# Editing a minibinder against a mycobacterial cellulose-binding domain

The binder covers a surface of strands and neighboring loops, where exposed aromatic side chains lie among polar and charged ones. This surface belongs to a cellulose-binding domain-containing protein from the Mycobacterium ulcerans group.

Target sequence: MLNGESCTSAPDLAPASAPPPPSADDAAATLAVISQWNTGFVANYEIANTGSTALDGWKLEFDLPADESVTRAWSSKLSKTGTHYVLTPESYNTTIAPGSSGTVGFQAAQTSTYSAPANCQLNGKTCGDGPAPTASVRH

Starting binder, 69 residues: LLEEIYEKLKDSFKRMREALKEMKEQGNKNAEKFRRMMYKLFYKEAKKNGLSDKEVKELLKKFEKEFAQ

Computed backbone of the complex, before any changes:
Amino acid sequence: MLNGESCTSAPDLAPASAPPPPSADDAAATLAVISQWNTGFVANYEIANTGSTALDGWKLEFDLPADESVTRAWSSKLSKTGTHYVLTPESYNTTIAPGSSGTVGFQAAQTSTYSAPANCQLNGKTCGDGPAPTASVRH
Amino acid sequence: LLEEIYEKLKDSFKRMREALKEMKEQGNKNAEKFRRMMYKLFYKEAKKNGLSDKEVKELLKKFEKEFAQ
Repeated sequence: MLNGESCTSAPDLAPASAPPPPSADDAAATLAVISQWNTGFVANYEIANTGSTALDGWKLEFDLPADESVTRAWSSKLSKTGTHYVLTPESYNTTIAPGSSGTVGFQAAQTSTYSAPANCQLNGKTCGDGPAPTASVRH
Repeated sequence: LLEEIYEKLKDSFKRMREALKEMKEQGNKNAEKFRRMMYKLFYKEAKKNGLSDKEVKELLKKFEKEFAQ
């Protein structure tokens, strides 16, 4: 299979036009909202290591609007600054092996209309597509 | 090994269990789906941490016994 850089790659693979996840340390976080109701929601992030080396230590960050707040998290330690939230590893899931993934999650309260978490970063990089990835999923 | 992994996972399991409890109290139709996801998640993490399938099942029964009450 002539992958990636083959034929018409010049425009699509033109180095400047495709800043995809870094190849050696490729990792992505994908949001899945499991349930949402009038006063809250529960969601998971799946942190995938698509790279060839272990992801040793991860930090997942996102913002919620002021009328939403995380009330508890699992598979991660939670910290908050204003409307900014940080999830970091527990003692048992600090390392994600190549080709593997880990699931973390949280429950949030909301006092108005649901708004999805915004500005997602994984280790300082954009988490990729949101809860419905379009370009990263292929046949 | 089992007891070590139990201690590492128990607080996280408890927090997720509390979310499930809240969903059930609200009559949330997705509570059962969330419960299955919870057990699958911790099964997977226990396996990654070195437990056999049999040991993971025992671990999850221990969680159920301790935190279901």

All structures and binding outcomes here come from prediction, not experiment. The binder's first helix runs past target Y92, W74, R72 and W37, a loop passes target S35, and the second helix reaches target S101 and T103. Edits are always to the binder, and each variant is compared with the baseline, the best design so far.

## L9→M, F42→M, F63→L

With L9→M, F42→M and F63→L, predicted binding is about the same. Methionine takes over leucine's contact with target Y92. Binder position 42 only grazes the target beforehand, and position 63, in the third helix, is away from the interface. The starting design remains the baseline.

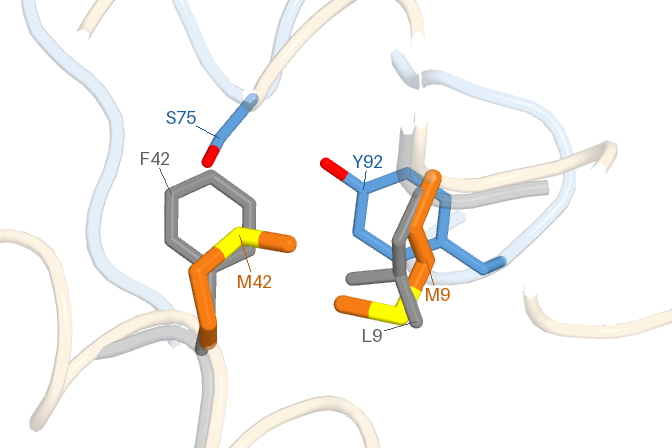
L9→M and F42→M near target S75 and Y92, with old side chains gray, new ones orange and target residues blue. Here and below, any dashes link polar atoms that lie close in one sampled model; a bond that most other predictions lack is treated as absent in the text.

## L9→M, E22→D, K29→P

L9→M, E22→D and K29→P leave the modelled interaction essentially unchanged. Although shorter, aspartate preserves the first helix's salt bridge to target R72 and hydrogen bond to target Q107. Loop position 29 has no lasting target contact with either residue. The baseline stays.

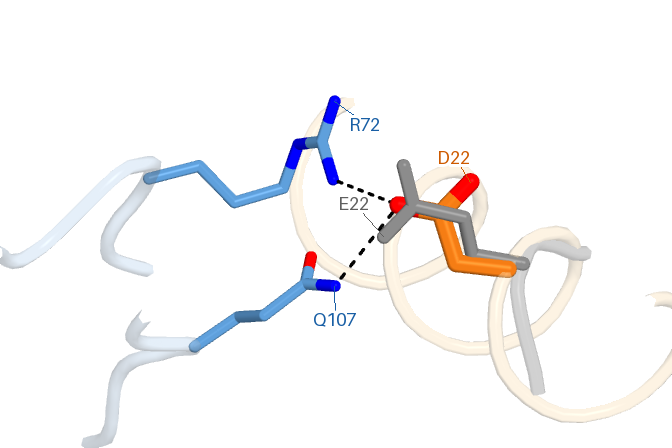
E22→D beside target R72 and Q107.

## R15→N, N28→A

The pair R15→N and N28→A is computed to be favorable. Asparagine gives up the salt bridge to target E90 but keeps the hydrogen bond to the target's A73 backbone and rests against target R72. Removing a positive charge near that arginine may help.

In the loop, A28 trades a hydrogen bond to target S35 for contact with target W37, while the binder's K29 backbone now bonds to S35. Both edits enter the baseline.

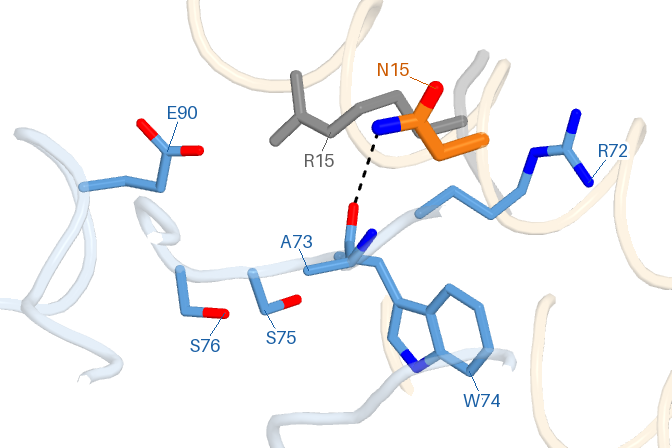
R15→N with target R72, A73, W74 and E90.

## M23→W, K48→T, N49→E

Predicted binding is much weaker with M23→W, K48→T and N49→E. Tryptophan reaches target I34 and S35 but loses methionine's contact with target V42. The second-helix edits remove hydrogen bonds to the target backbone at S101 and Y92, and binder S12 loses its bond to Y92. Any of these could contribute, and none of the edits is kept.

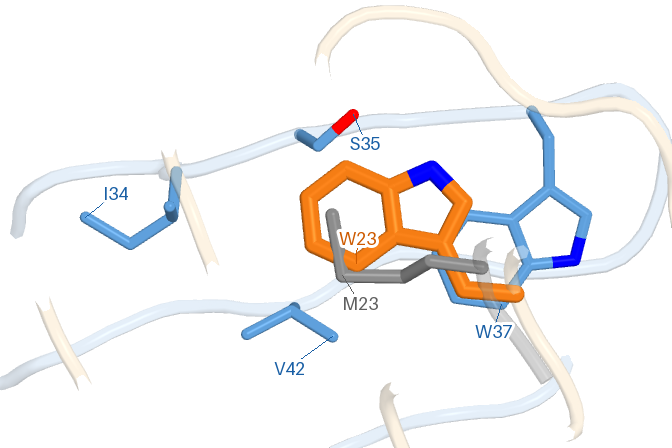
M23→W among target I34, S35, W37 and V42.

## K8→A, L9→M, E22→D

Together, K8→A, L9→M and E22→D are predicted to stabilize the complex. Binder positions 8 and 9 still lie against target Y92, and D22 still engages target R72 and Q107, so the contacts do little to explain the gain. L9→M and E22→D appear earlier in a neutral variant, which hints at K8→A without isolating it. All three carry forward.

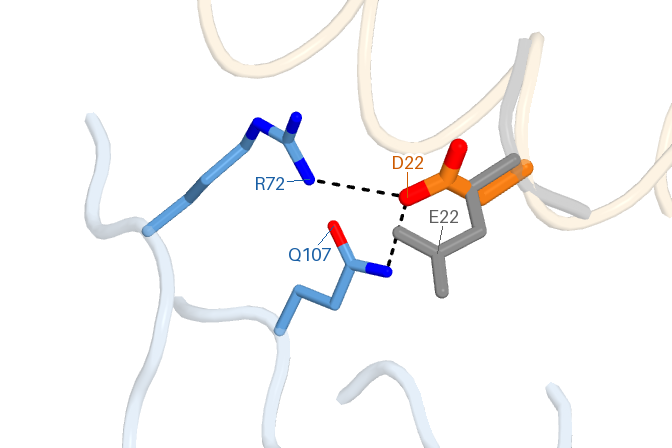
E22→D with target R72 and Q107.

## A19→I, Q26→F, N30→F

A19→I, Q26→F and N30→F make the modelled interaction far weaker. Isoleucine adds target R72 to alanine's contacts with target W74 and Q107, but binder M16 loses W74, possibly through crowding. F26 stays against target W37, while F30 forfeits the loop's hydrogen bond to the target's I34 backbone. The baseline holds.

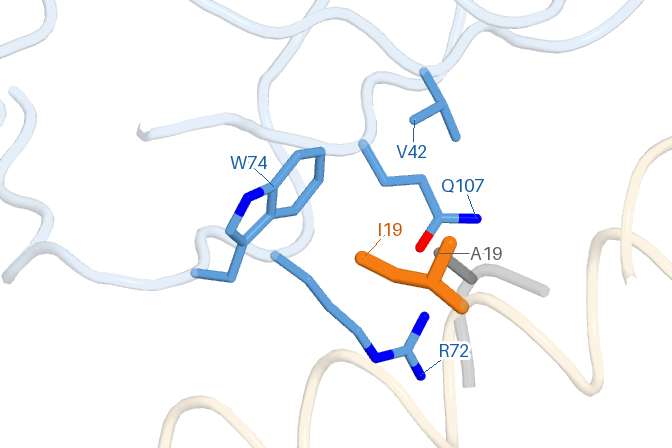
A19→I near target R72, W74 and Q107.

## N15→L, E18→G, A19→F

The combination of N15→L, E18→G and A19→F is computed to be strongly unfavorable. Leucine's side chain cannot hydrogen-bond to the target's A73 backbone. Glycine drops the salt bridge to target R72 and may loosen the helix. F19 loses alanine's contact with target W74, suggesting that the ring does not fit there. These edits are discarded.

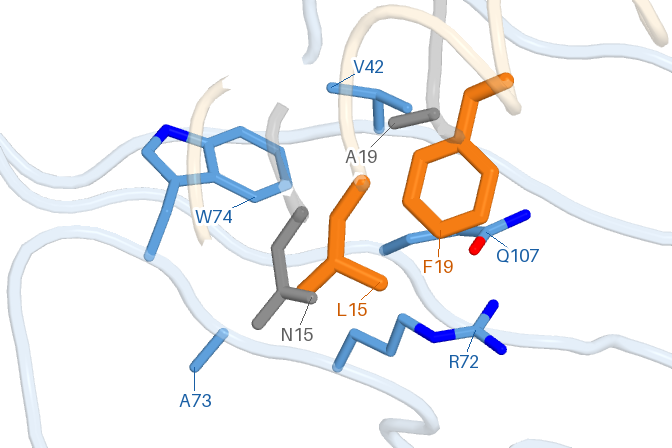
A19→F and N15→L around target R72, A73, W74 and Q107.

## A8→S, S12→D, A28→E

With A8→S, S12→D and A28→E, the modelled interaction gets weaker. D12 retains hydrogen bonds to target S75 and Y92 but puts a negative charge near target E90, a likely repulsion. S8 only brushes target Y92. E28 bonds to target S35 as the binder's K29 backbone lets go of it. The baseline is unchanged.

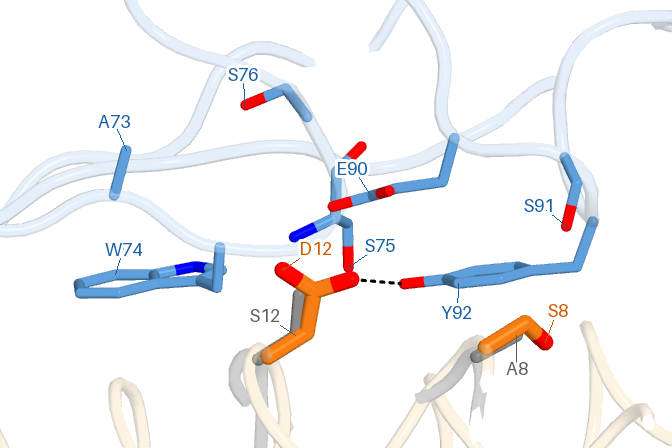
S12→D and A8→S near target S75, E90 and Y92.

## K48→R, F63→L

K48→R with F63→L makes no clear difference to predicted binding. Arginine keeps lysine's hydrogen bond to the target's S101 backbone and adds one to target S100, without evident benefit. Binder position 63 remains out of contact. Neither edit is adopted.

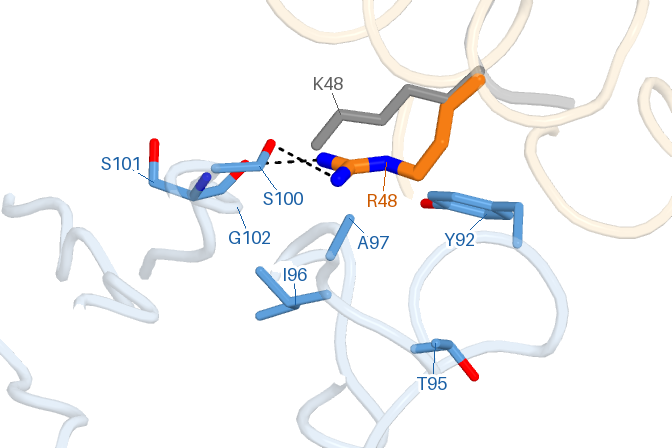
K48→R beside target S100 and S101.

## A8→V, M16→F, A19→Q

A8→V, M16→F and A19→Q are predicted to destabilize the complex greatly. V8 still touches target Y92, but rigid F16 loses flexible methionine's contact with target W74. Q19 reaches target V42 and bonds to target R72, while binder D22 and Q26 lose their links to target Q107 and W37, respectively. Extra bulk may be displacing the first helix. The baseline stands.

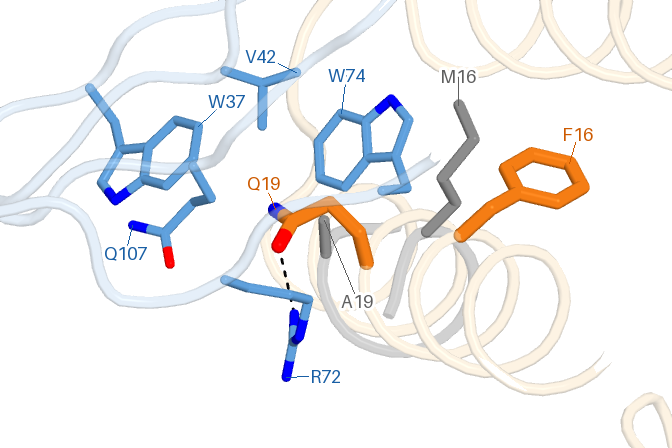
A19→Q and M16→F near target V42, R72, W74 and Q107.

## Q26→M, F34→L, L41→Y

Predicted binding is weaker for Q26→M, F34→L and L41→Y. M26 stays against target W37, but the smaller binder L34 no longer reaches target I34. Y41 extends beyond target T103 to S75 and G102 and bonds to target N93. Meanwhile, binder K44 and K48 lose their hydrogen bonds to target S101, perhaps outweighing those additions. The variant is set aside.

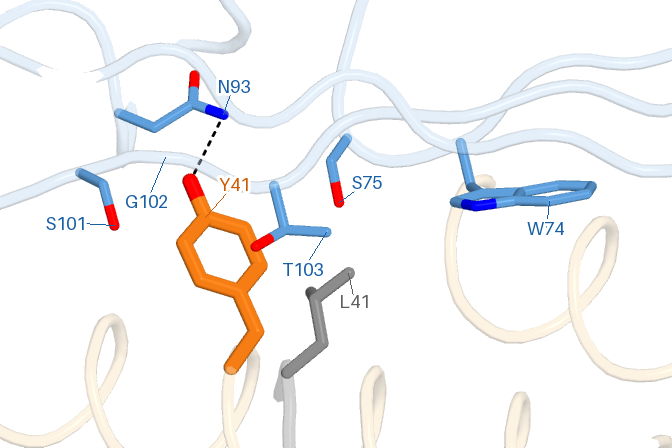
L41→Y among target S75, N93, G102 and T103.

## N15→F, E45→N, N49→R

The modelled interaction gets much weaker with N15→F, E45→N and N49→R. Phenylalanine spreads across target R72, A73 and W74 but sacrifices the backbone hydrogen bond. Target Y92 is largely abandoned: binder positions 9 and 45 lose contact, R49 only skims it, and binder S12 stops bonding to it. The baseline is retained.

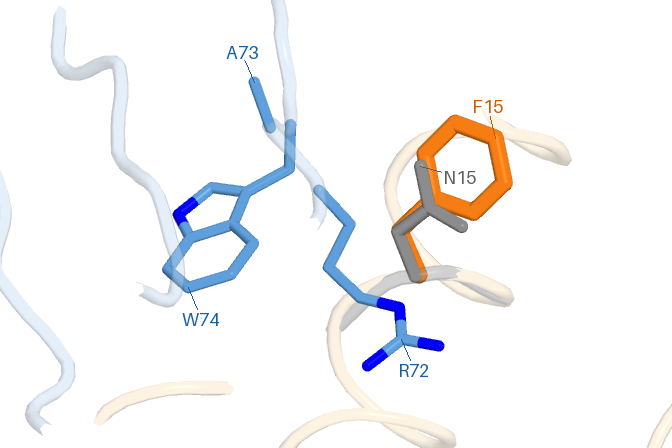
N15→F against target R72, A73 and W74.

## K29→P, K44→R, K48→R

With K29→P, K44→R and K48→R, predicted binding is stronger. Proline preserves the loop's backbone hydrogen bond to target S35 and may stiffen it. R44 switches its hydrogen bonding from target S101 to T103, while R48 holds the S101 backbone and adds target S100. Binder I5 also settles against target S91 and Y92.

Only K44→R has not already appeared in a neutral variant, but the gain may depend on the combination. This becomes the baseline.

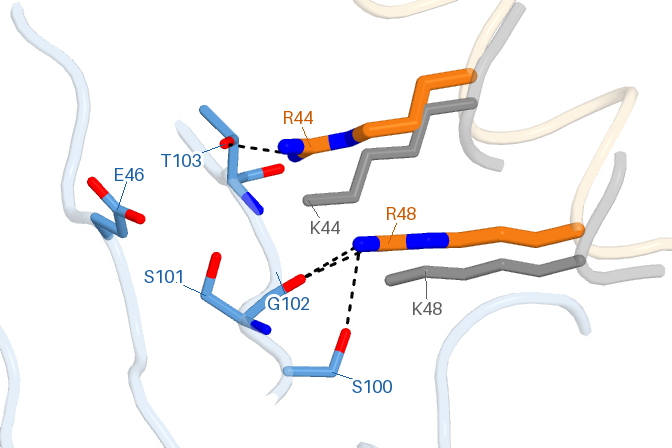
K48→R and K44→R along target S100, S101 and T103.

## S12→H, N15→D

S12→H and N15→D are computed to be unfavorable. Histidine keeps the hydrogen bonds to target S75 but loses serine's bond to target Y92. D15 touches target R72, yet lacks asparagine's donor group and loses the bond to the target's A73 backbone. Neither carries forward.

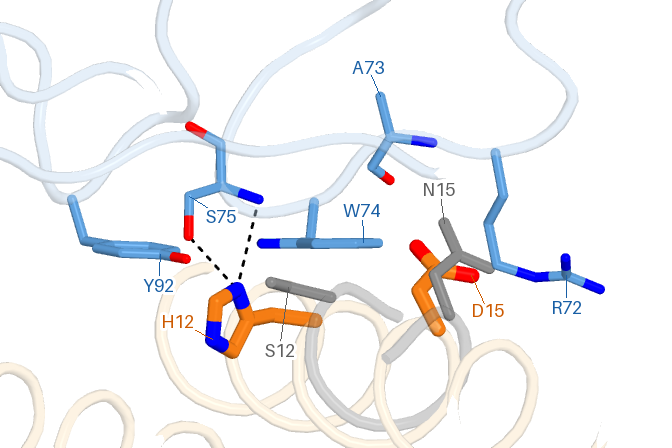
S12→H and N15→D near target R72, A73, S75 and Y92.

## A8→H, E18→D, E45→W

A8→H, E18→D and E45→W are predicted to destabilize the complex. D18 forms a salt bridge with target R72, and W45 extends from target Y92 to N93, G102 and T103. However, H8 exchanges target E90 and Y92 for S91, and binder I5 loses its contacts, suggesting that this end of the helix sits less snugly. The baseline stays.

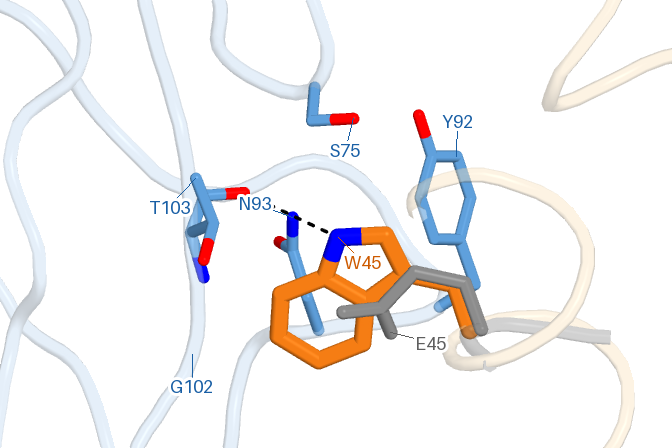
E45→W with target Y92, N93, G102 and T103.

## N15→Q, Q26→L, N49→M

For N15→Q, Q26→L and N49→M, the modelled interaction gets weaker. Each new side chain touches the target but gives up hydrogen bonding: Q15 to the target's A73 backbone, L26 to target W37 and T39, and M49 to the target's Y92 backbone. Even glutamine, which keeps the amide, appears too long at position 15. The edits are dropped.

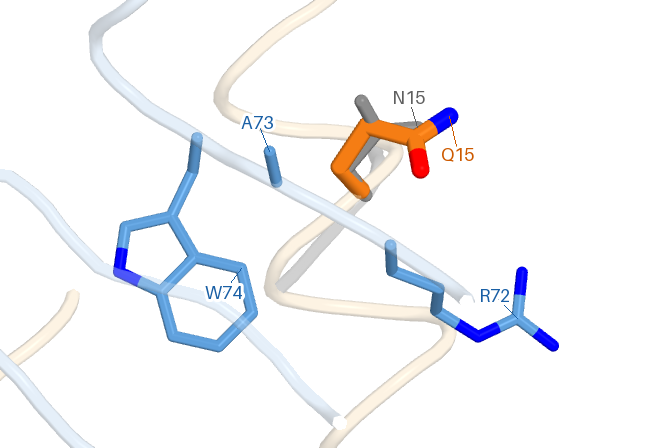
N15→Q beside target R72, A73 and W74.

## The final design

The best design carries K8→A, L9→M, R15→N, E22→D, N28→A, K29→P, K44→R and K48→R. Its predicted binding is much stronger than the starting design's, and its interface is modelled with confidence.

Final sequence: LLEEIYEAMKDSFKNMREALKDMKEQGAPNAEKFRRMMYKLFYREAKRNGLSDKEVKELLKKFEKEFAQ

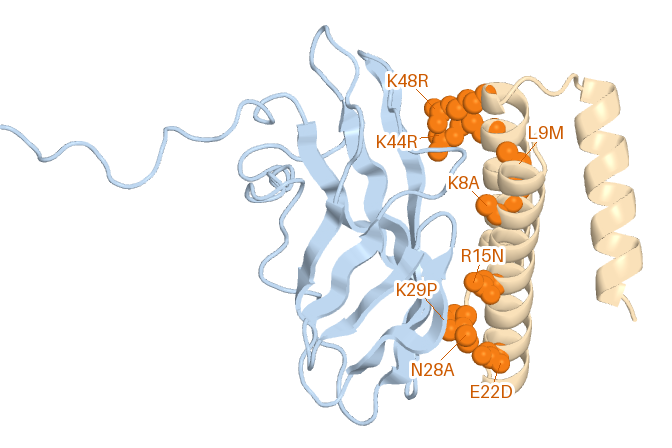
The final complex, with the target pale blue, the binder pale orange and side chains that differ from the start as orange spheres.

## What the predictions favor

Because edits come in groups, preferences at single positions are inferences. The predictions favor close nonpolar contact with the target's aromatics: binder I5, A8 and M9 at Y92; M16, A19 and F34 at W74; and M23 and A28 at W37. Alanine suits positions 8 and 19, where every variant that enlarges it has weaker predicted binding.

Polar side chains need the right reach. The favored set has binder S12 bonding to target S75 and Y92, N15 and N49 to the target backbone, and Q26 to target W37 and T39. Binder N30 holds the target's I34 backbone, and E45 lies against target Y92. Acids at binder positions 18 and 22 suit target R72, while arginines at 44 and 48 suit the target's S100–T103 stretch.

The models argue against crowding the first helix, placing an acid beside target E90, and trading hydrogen bonds for bulk, even when the larger side chain touches more of the target.